Scientist: Which surface of the target, a CdiI immunity protein domain-containing protein, does this nanobody cover?

The target is MSQVQRREAVYDLIQLRCPLQEALARLSTFEWPSQEELATAFARDIGHALDEFWAGKISADDLCVWAEELQGREDIALNPEDRDFLADALFQLSTPEICGPADEVALALRVRLT

The starting binder is QVQLQESGGGLVQPGGSLRLSCAASGFSFRKRLMSWVRQAPGEGREWVSSILVKYDRTYYADSVKGRFTIARDNVKNTLYLLMDSLKSDDTAVYYCARRPRRDYFDSWGQGTQVTVSS

Predicted structure:
Amino acid sequence: MSQVQRREAVYDLIQLRCPLQEALARLSTFEWPSQEELATAFARDIGHALDEFWAGKISADDLCVWAEELQGREDIALNPEDRDFLADALFQLSTPEICGPADEVALALRVRLT
Amino acid sequence: QVQLQESGGGLVQPGGSLRLSCAASGFSFRKRLMSWVRQAPGEGREWVSSILVKYDRTYYADSVKGRFTIARDNVKNTLYLLMDSLKSDDTAVYYCARRPRRDYFDSWGQGTQVTVSS
């Protein structure tokens, strides 16, 4: 598998270019990384995921899984200019038992993105 | 194989202090969210604290903020919970985990009992 194919699959996940479970399935075909970071997540990627959630295209559970994957994957970097916001956003979205239901968290995060 | 082993619990008087340890093996600590959760008898699990190790960001439940400190030692691959000003409400079994979601944790240890006796 080429690094180009892997990087595109990581961006499919970050940017929700395809259904979440399809992106995760494709990523599972790559060996556990010995590689460095391949892709970067930006604040706009949070915004897009929230839009997908409000449009009903992804569920609250999907949003939680998405945030967990971005937070935990070794091949994803957080954009340095937005690092603190991104880290906090992904924590909040991935921990509804701590930070509350997805719709309340999503609303608060959208205000911060504006 | 991922393994987590908690230790350092015990019996302590109100106002006392304890340091809990969690030895981790089978995974790299540096790029993970690590958490402490606790469970009192007859209750569900309650999140206590988390650290996002890569970015050195810490998070605390309101009930422990200012009293508890989460820390790590990447060389020993060990997570810590420094507990000060302990109260009877802190009595519980304490667990460490890679993720805070109770329905998705793939590695729980046996826990360590903390008892705050009035």

Colleague: A largely helical face, where acidic Glu68, Asp84 and Asp88 accompany hydrophobic Phe91 and Ile98. Numbering is sequential along each chain, without an antibody scheme. All complexes here are modelled, and all outcomes predicted rather than measured.

Scientist: Does Tyr59Met with Pro100Arg strengthen the binder's hold?

Colleague: No, predicted binding gets far weaker. Tyr59 ordinarily hydrogen-bonds to target Asp88 and rests against Phe91, while Pro100 covers target Thr95 and Ile98. The mutant has no reliable placement, and either mutation could be responsible.

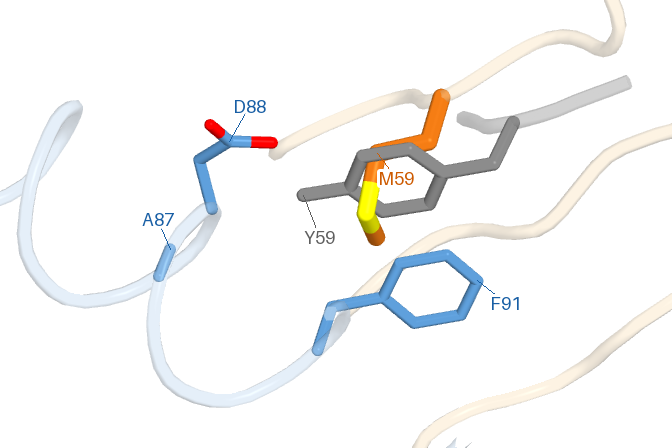
Tyr59Met near target Ala87, Asp88 and Phe91, with the old side chain gray, the new orange and target residues blue. Only one of the repeated predictions is pictured each time, with dashes for its possible hydrogen bonds; the text goes by what most predictions agree on, which may be fewer bonds.

Scientist: Is Leu52Val, in CDR2, favourable or unfavourable?

Colleague: Favourable, by prediction, and it becomes the current lead. The shorter side chain keeps target Gln71 but leaves Ala87. The binder shifts, its Ser50 replacing its Trp47 against target Phe91, so the benefit may come from reseating.

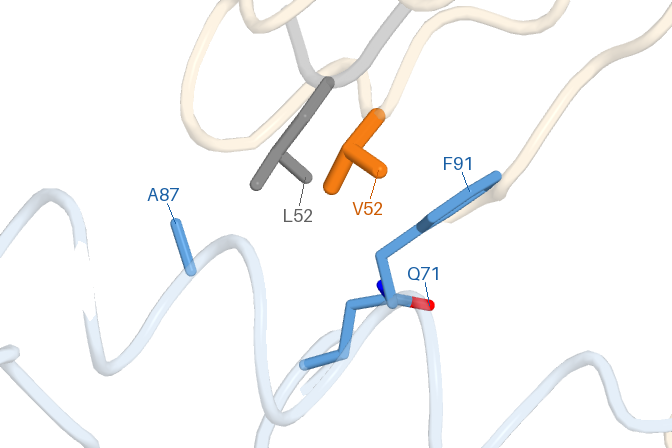
Leu52Val near target Gln71, Ala87 and Phe91.

Scientist: Should I expect Arg101Phe with Tyr104Arg, in CDR3, to boost binding?

Colleague: No, expect little change. Position 101 trades contacts with target Asp61, Cys64 and Glu68 for packing against Glu97, while 104 stays unengaged. A regained salt bridge from binder Lys54 to target Glu37 may compensate.

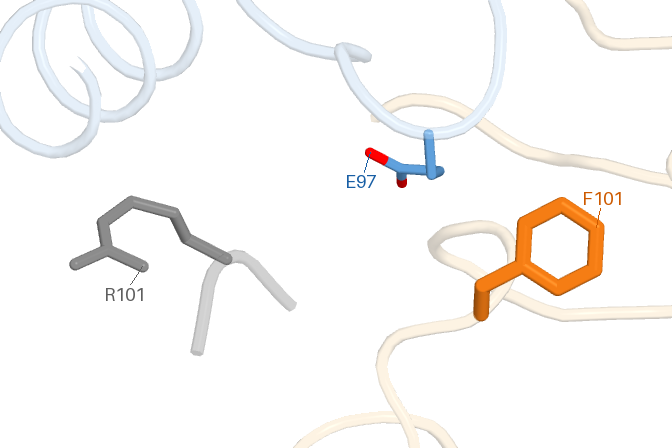
Arg101Phe near target Glu97, with the old binder overlaid on the new pose.

Scientist: Do Lys54Ile, Arg99Tyr and Arg102Lys improve recognition?

Colleague: No, predicted recognition worsens sharply, with no dependable pose. Isoleucine cannot reproduce Lys54's hydrogen bonds to the target backbone at Arg73 and Ile76, nor tyrosine Arg99's salt bridge to target Glu97. Lys102 at least retains the charge that pairs with target Asp61.

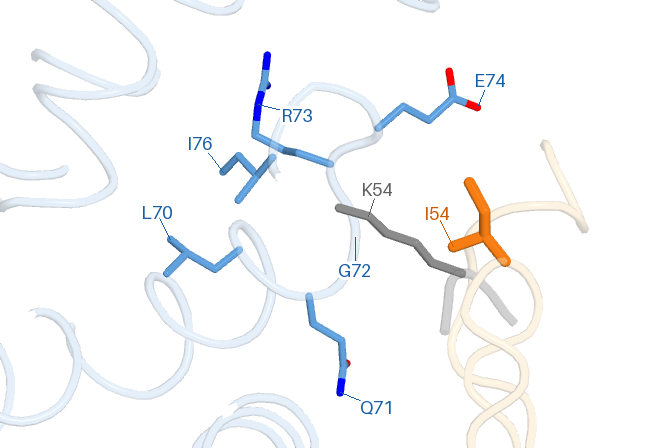
Lys54Ile overlaid on the earlier pose, near target Arg73, Glu74 and Ile76.

Scientist: Would binding be better or worse after Tyr104Arg alone?

Colleague: Neither, it is predicted to be similar. Neither side chain steadily touches the target, and binder Arg102 loses its bridge to target Asp61 without evident cost.

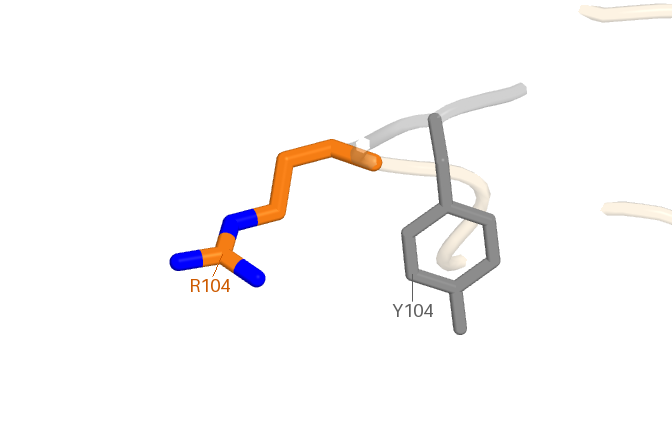
Tyr104Arg, with no target residue close enough to draw.

Scientist: Is Arg57Tyr an upgrade?

Colleague: No, more of a predicted sidegrade. Salt bridges from CDR2 to target Asp84 and Asp88 give way to an Asp84 hydrogen bond and broader packing over Arg83, Asp84 and Ala87, plausibly an even exchange.

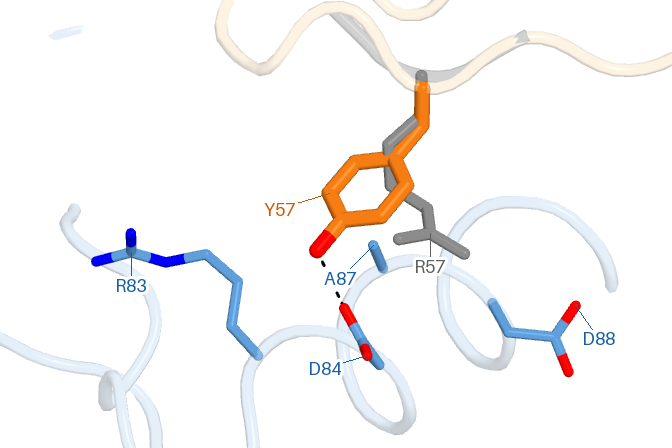
Arg57Tyr near target Arg83, Asp84, Ala87 and Asp88.

Scientist: Do Tyr55Trp, Tyr59Leu and Arg102Glu strengthen the hold?

Colleague: No, computed binding gets much weaker, and placement is uncertain. Tryptophan may crowd Tyr55's site by target Gln71 and Leu78, leucine cannot hydrogen-bond to target Asp88, and glutamate may repel target Asp61. Their effects cannot be separated.

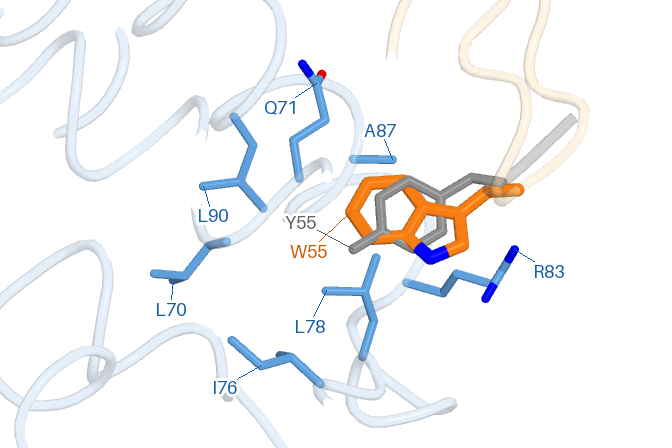
Tyr55Trp near target Leu70, Gln71, Leu78 and Arg83.

Scientist: Is Leu33Trp with Lys54Tyr favourable or unfavourable?

Colleague: Strongly unfavourable in the prediction, with no convincing complex. In the current lead, CDR1's Leu33 meets target Phe91 and Lys54 grips the backbone around target Arg73. Bulky rings may not fit one or both sites.

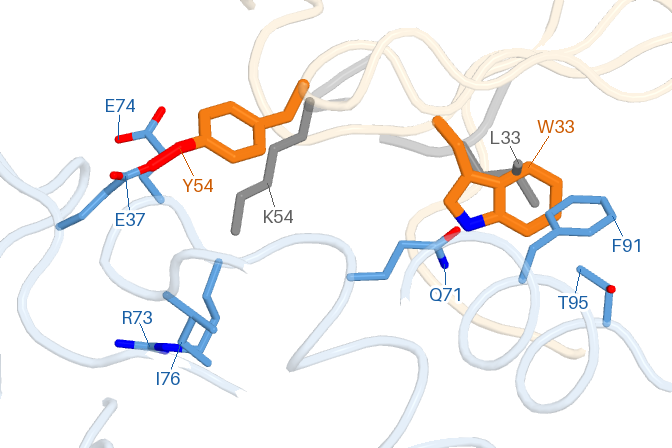
Lys54Tyr and Leu33Trp near target Arg73, Ile76 and Phe91.

Scientist: Should I expect a boost from Val52Pro with Lys54Thr?

Colleague: No, expect a steep decline. No trustworthy pose emerges, but proline might distort CDR2 beside target Gln71, and threonine may be too short for lysine's backbone partners.

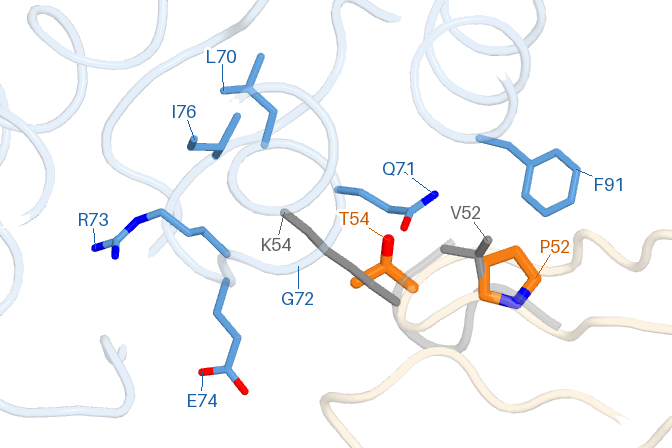
Lys54Thr and Val52Pro overlaid on the earlier pose, near target Gln71, Arg73 and Ile76.

Scientist: Do Phe29Ser, Arg57Lys and Arg101Phe improve recognition?

Colleague: Yes, predicted recognition improves, and all three enter the current lead. Ser29 newly grazes target Glu74, Lys57 preserves the bridges to target Asp84 and Asp88, and Phe101 gives up arginine's contacts. These contacts do not explain the gain.

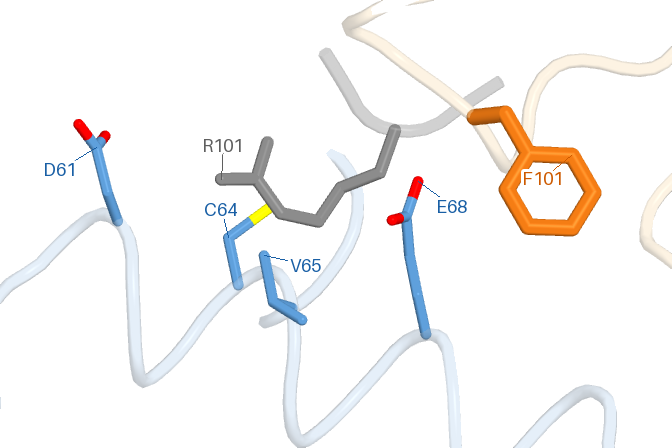
Arg101Phe near target Asp61, Cys64, Val65 and Glu68.

Scientist: Better or worse after Arg102Ile, Tyr104Arg and Asp106Glu?

Colleague: Neither, modelled binding is similar. Position 102 loses bonds to target Ser94 and Glu97, 104 loses one to target Glu68, and 106 stays unengaged. Binder Arg99 takes over the Ser94 bond, perhaps compensating.

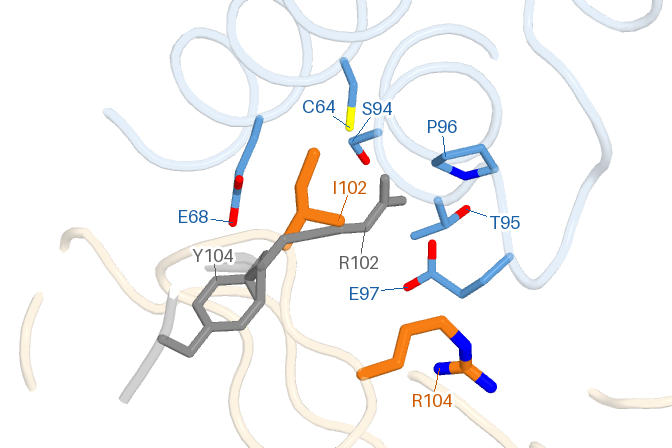
Arg102Ile and Tyr104Arg near target Glu68, Ser94 and Glu97.

Scientist: Is Arg99His an upgrade?

Colleague: No, a sidegrade is expected. Arginine only brushes target Glu68 here, whereas histidine hydrogen-bonds to the backbone of target Ser94. An extra bond need not bring a net gain.

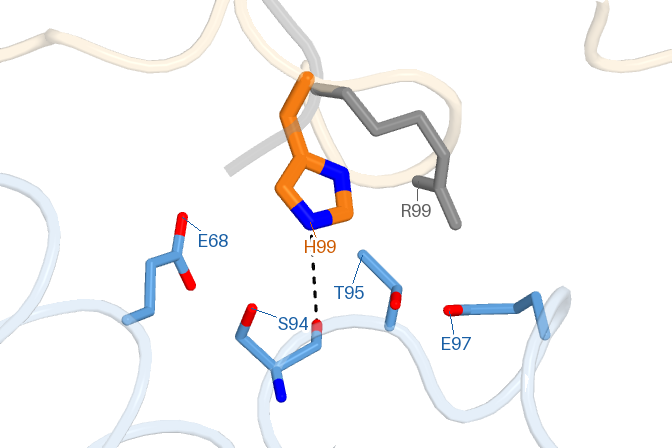
Arg99His near target Glu68, Ser94, Thr95 and Glu97.

Scientist: Does Arg102Gly with Tyr104Arg strengthen the hold?

Colleague: No, predicted binding stays roughly where it is. Their bonds to target Ser94, Glu97 and Glu68 disappear, and Arg104 merely skims target Val65. Binder Arg99 again picks up Ser94, suggesting an adaptable CDR3.

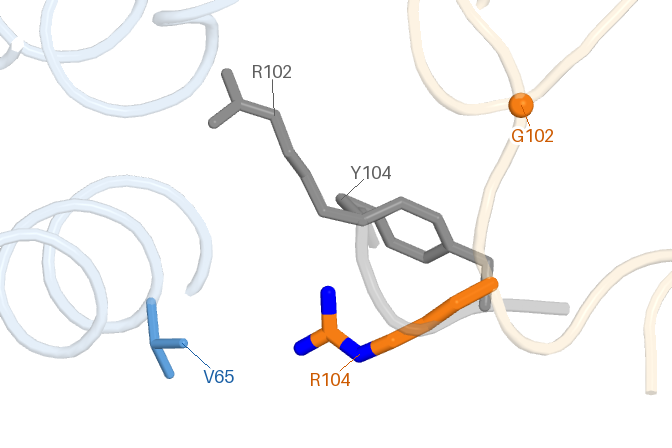
Arg102Gly and Tyr104Arg near target Val65, with the old binder overlaid on the new pose.

Scientist: Is Ser28Ile with Tyr104Arg favourable or unfavourable?

Colleague: Favourable, as modelled, and both join the current lead. Neither new residue steadily contacts the target, and Tyr104's bond to target Glu68 goes. However, binder Ser29 now hydrogen-bonds to target Glu74, while binder Lys31 bridges to target Glu37 and lies against Gly72. The pair may help indirectly by settling CDR1.

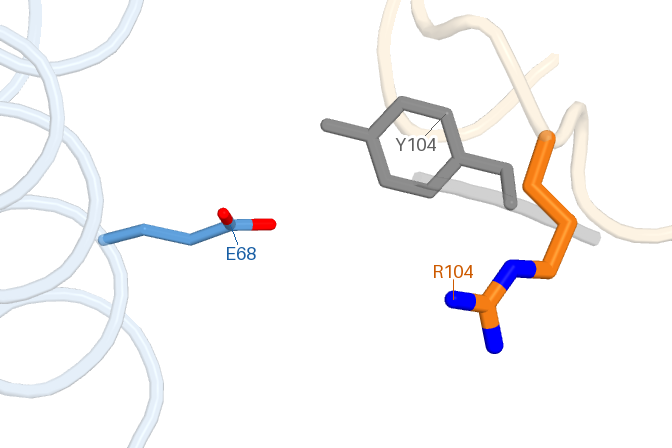
Tyr104Arg near target Glu68.

Scientist: Should I expect a boost from Arg32Asn, Arg102Ile and Asp106Glu?

Colleague: No, expect no real change. Position 32 stays marginal, 106 stays unengaged, and 102 loses its bridge to target Glu68. New packing of binder Trp47 against target Phe91 may help offset that.

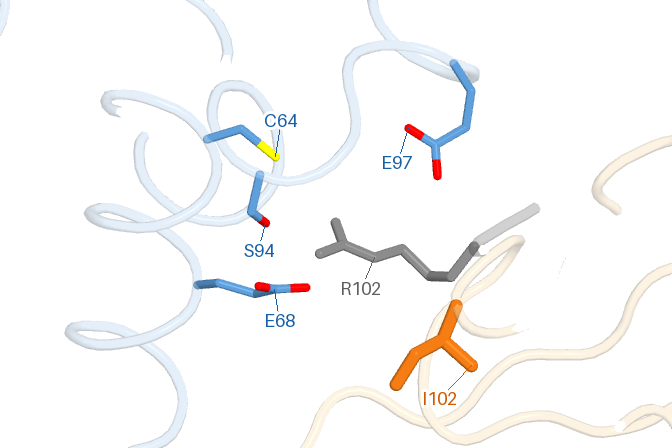
Arg102Ile near target Cys64, Glu68, Ser94 and Glu97.

Scientist: Does Met34Leu improve recognition?

Colleague: No, predicted recognition worsens. Neither residue has a steady target contact, yet binder Ser29 and Lys31 lose bonds to target Glu74, Glu37 and Arg73. This position usually faces the nanobody core, so methionine may support CDR1 from beneath.

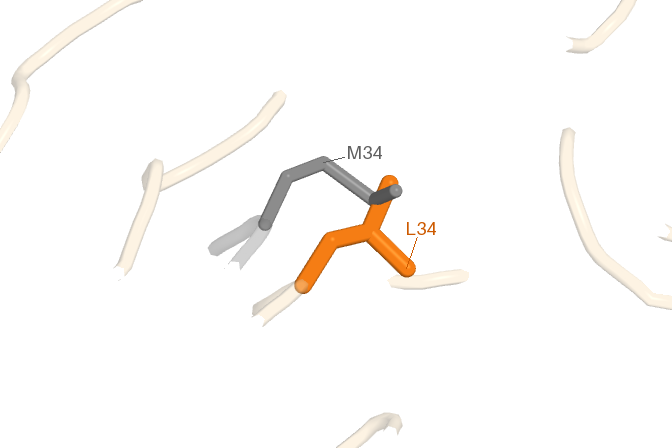
Met34Leu, with no target residue close enough to draw.

Scientist: Better or worse after Met34Leu, Arg102Ile and Asp103Glu?

Colleague: Far worse, the prediction suggests. The same CDR1 bonds vanish, and 102 swaps its bridge to target Glu68 for packing against Glu97. Position 103 stays unengaged, leaving the larger drop unexplained.

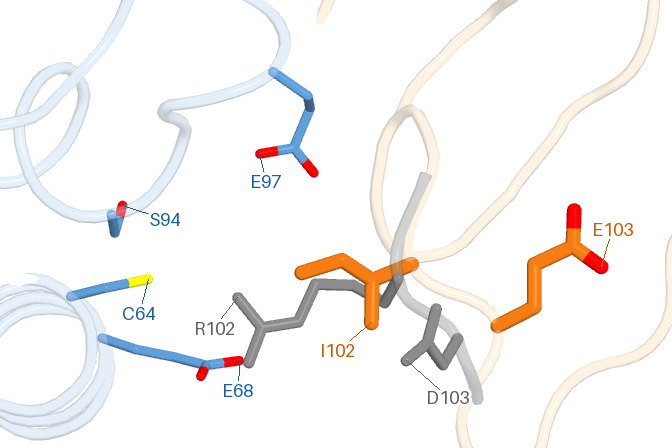
Arg102Ile and Asp103Glu near target Cys64, Glu68, Ser94 and Glu97.

Scientist: Which design comes out best?

Colleague: The one carrying Ser28Ile, Phe29Ser, Leu52Val, Arg57Lys, Arg101Phe and Tyr104Arg. It has a confidently modelled interface and far better predicted binding than the start.

Its sequence is QVQLQESGGGLVQPGGSLRLSCAASGFISRKRLMSWVRQAPGEGREWVSSIVVKYDKTYYADSVKGRFTIARDNVKNTLYLLMDSLKSDDTAVYYCARRPFRDRFDSWGQGTQVTVSS

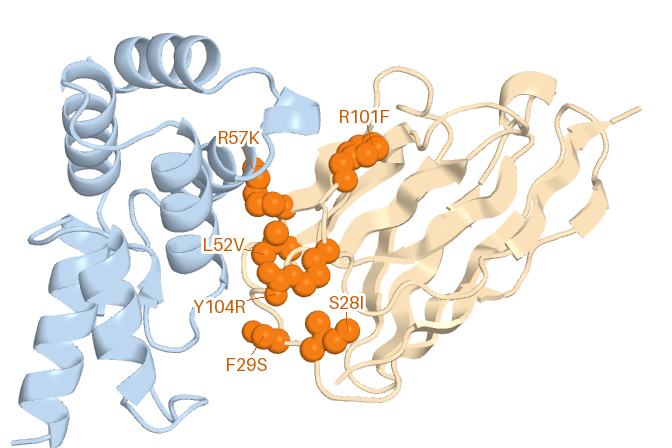
The final complex, with target pale blue, binder pale orange and mutated side chains as orange spheres.

Scientist: What does this target want from a binder?

Colleague: The predictions favour positive side chains facing its acids: binder Lys31 at target Glu37, Lys57 at Asp88, and Arg99 and Arg102 at Glu68, although 57, 99 and 102 tolerate some uncharged replacements. Binder Lys31 also bonds to the target backbone around Glu74, a residue that the binder's small, polar Ser29 engages too.

They also favour hydrophobic cover: binder Leu33 and Tyr59 on target Phe91, Trp47 and Pro100 on Ile98, and Tyr55 on Leu78 and Ala87. Tyrosine suits 59 because it can also hydrogen-bond to target Asp88.

They argue against leucine at binder position 34, and for caution in replacing binder Lys54 or Tyr59. Every design replacing either of those two fares far worse, though always with other mutations alongside.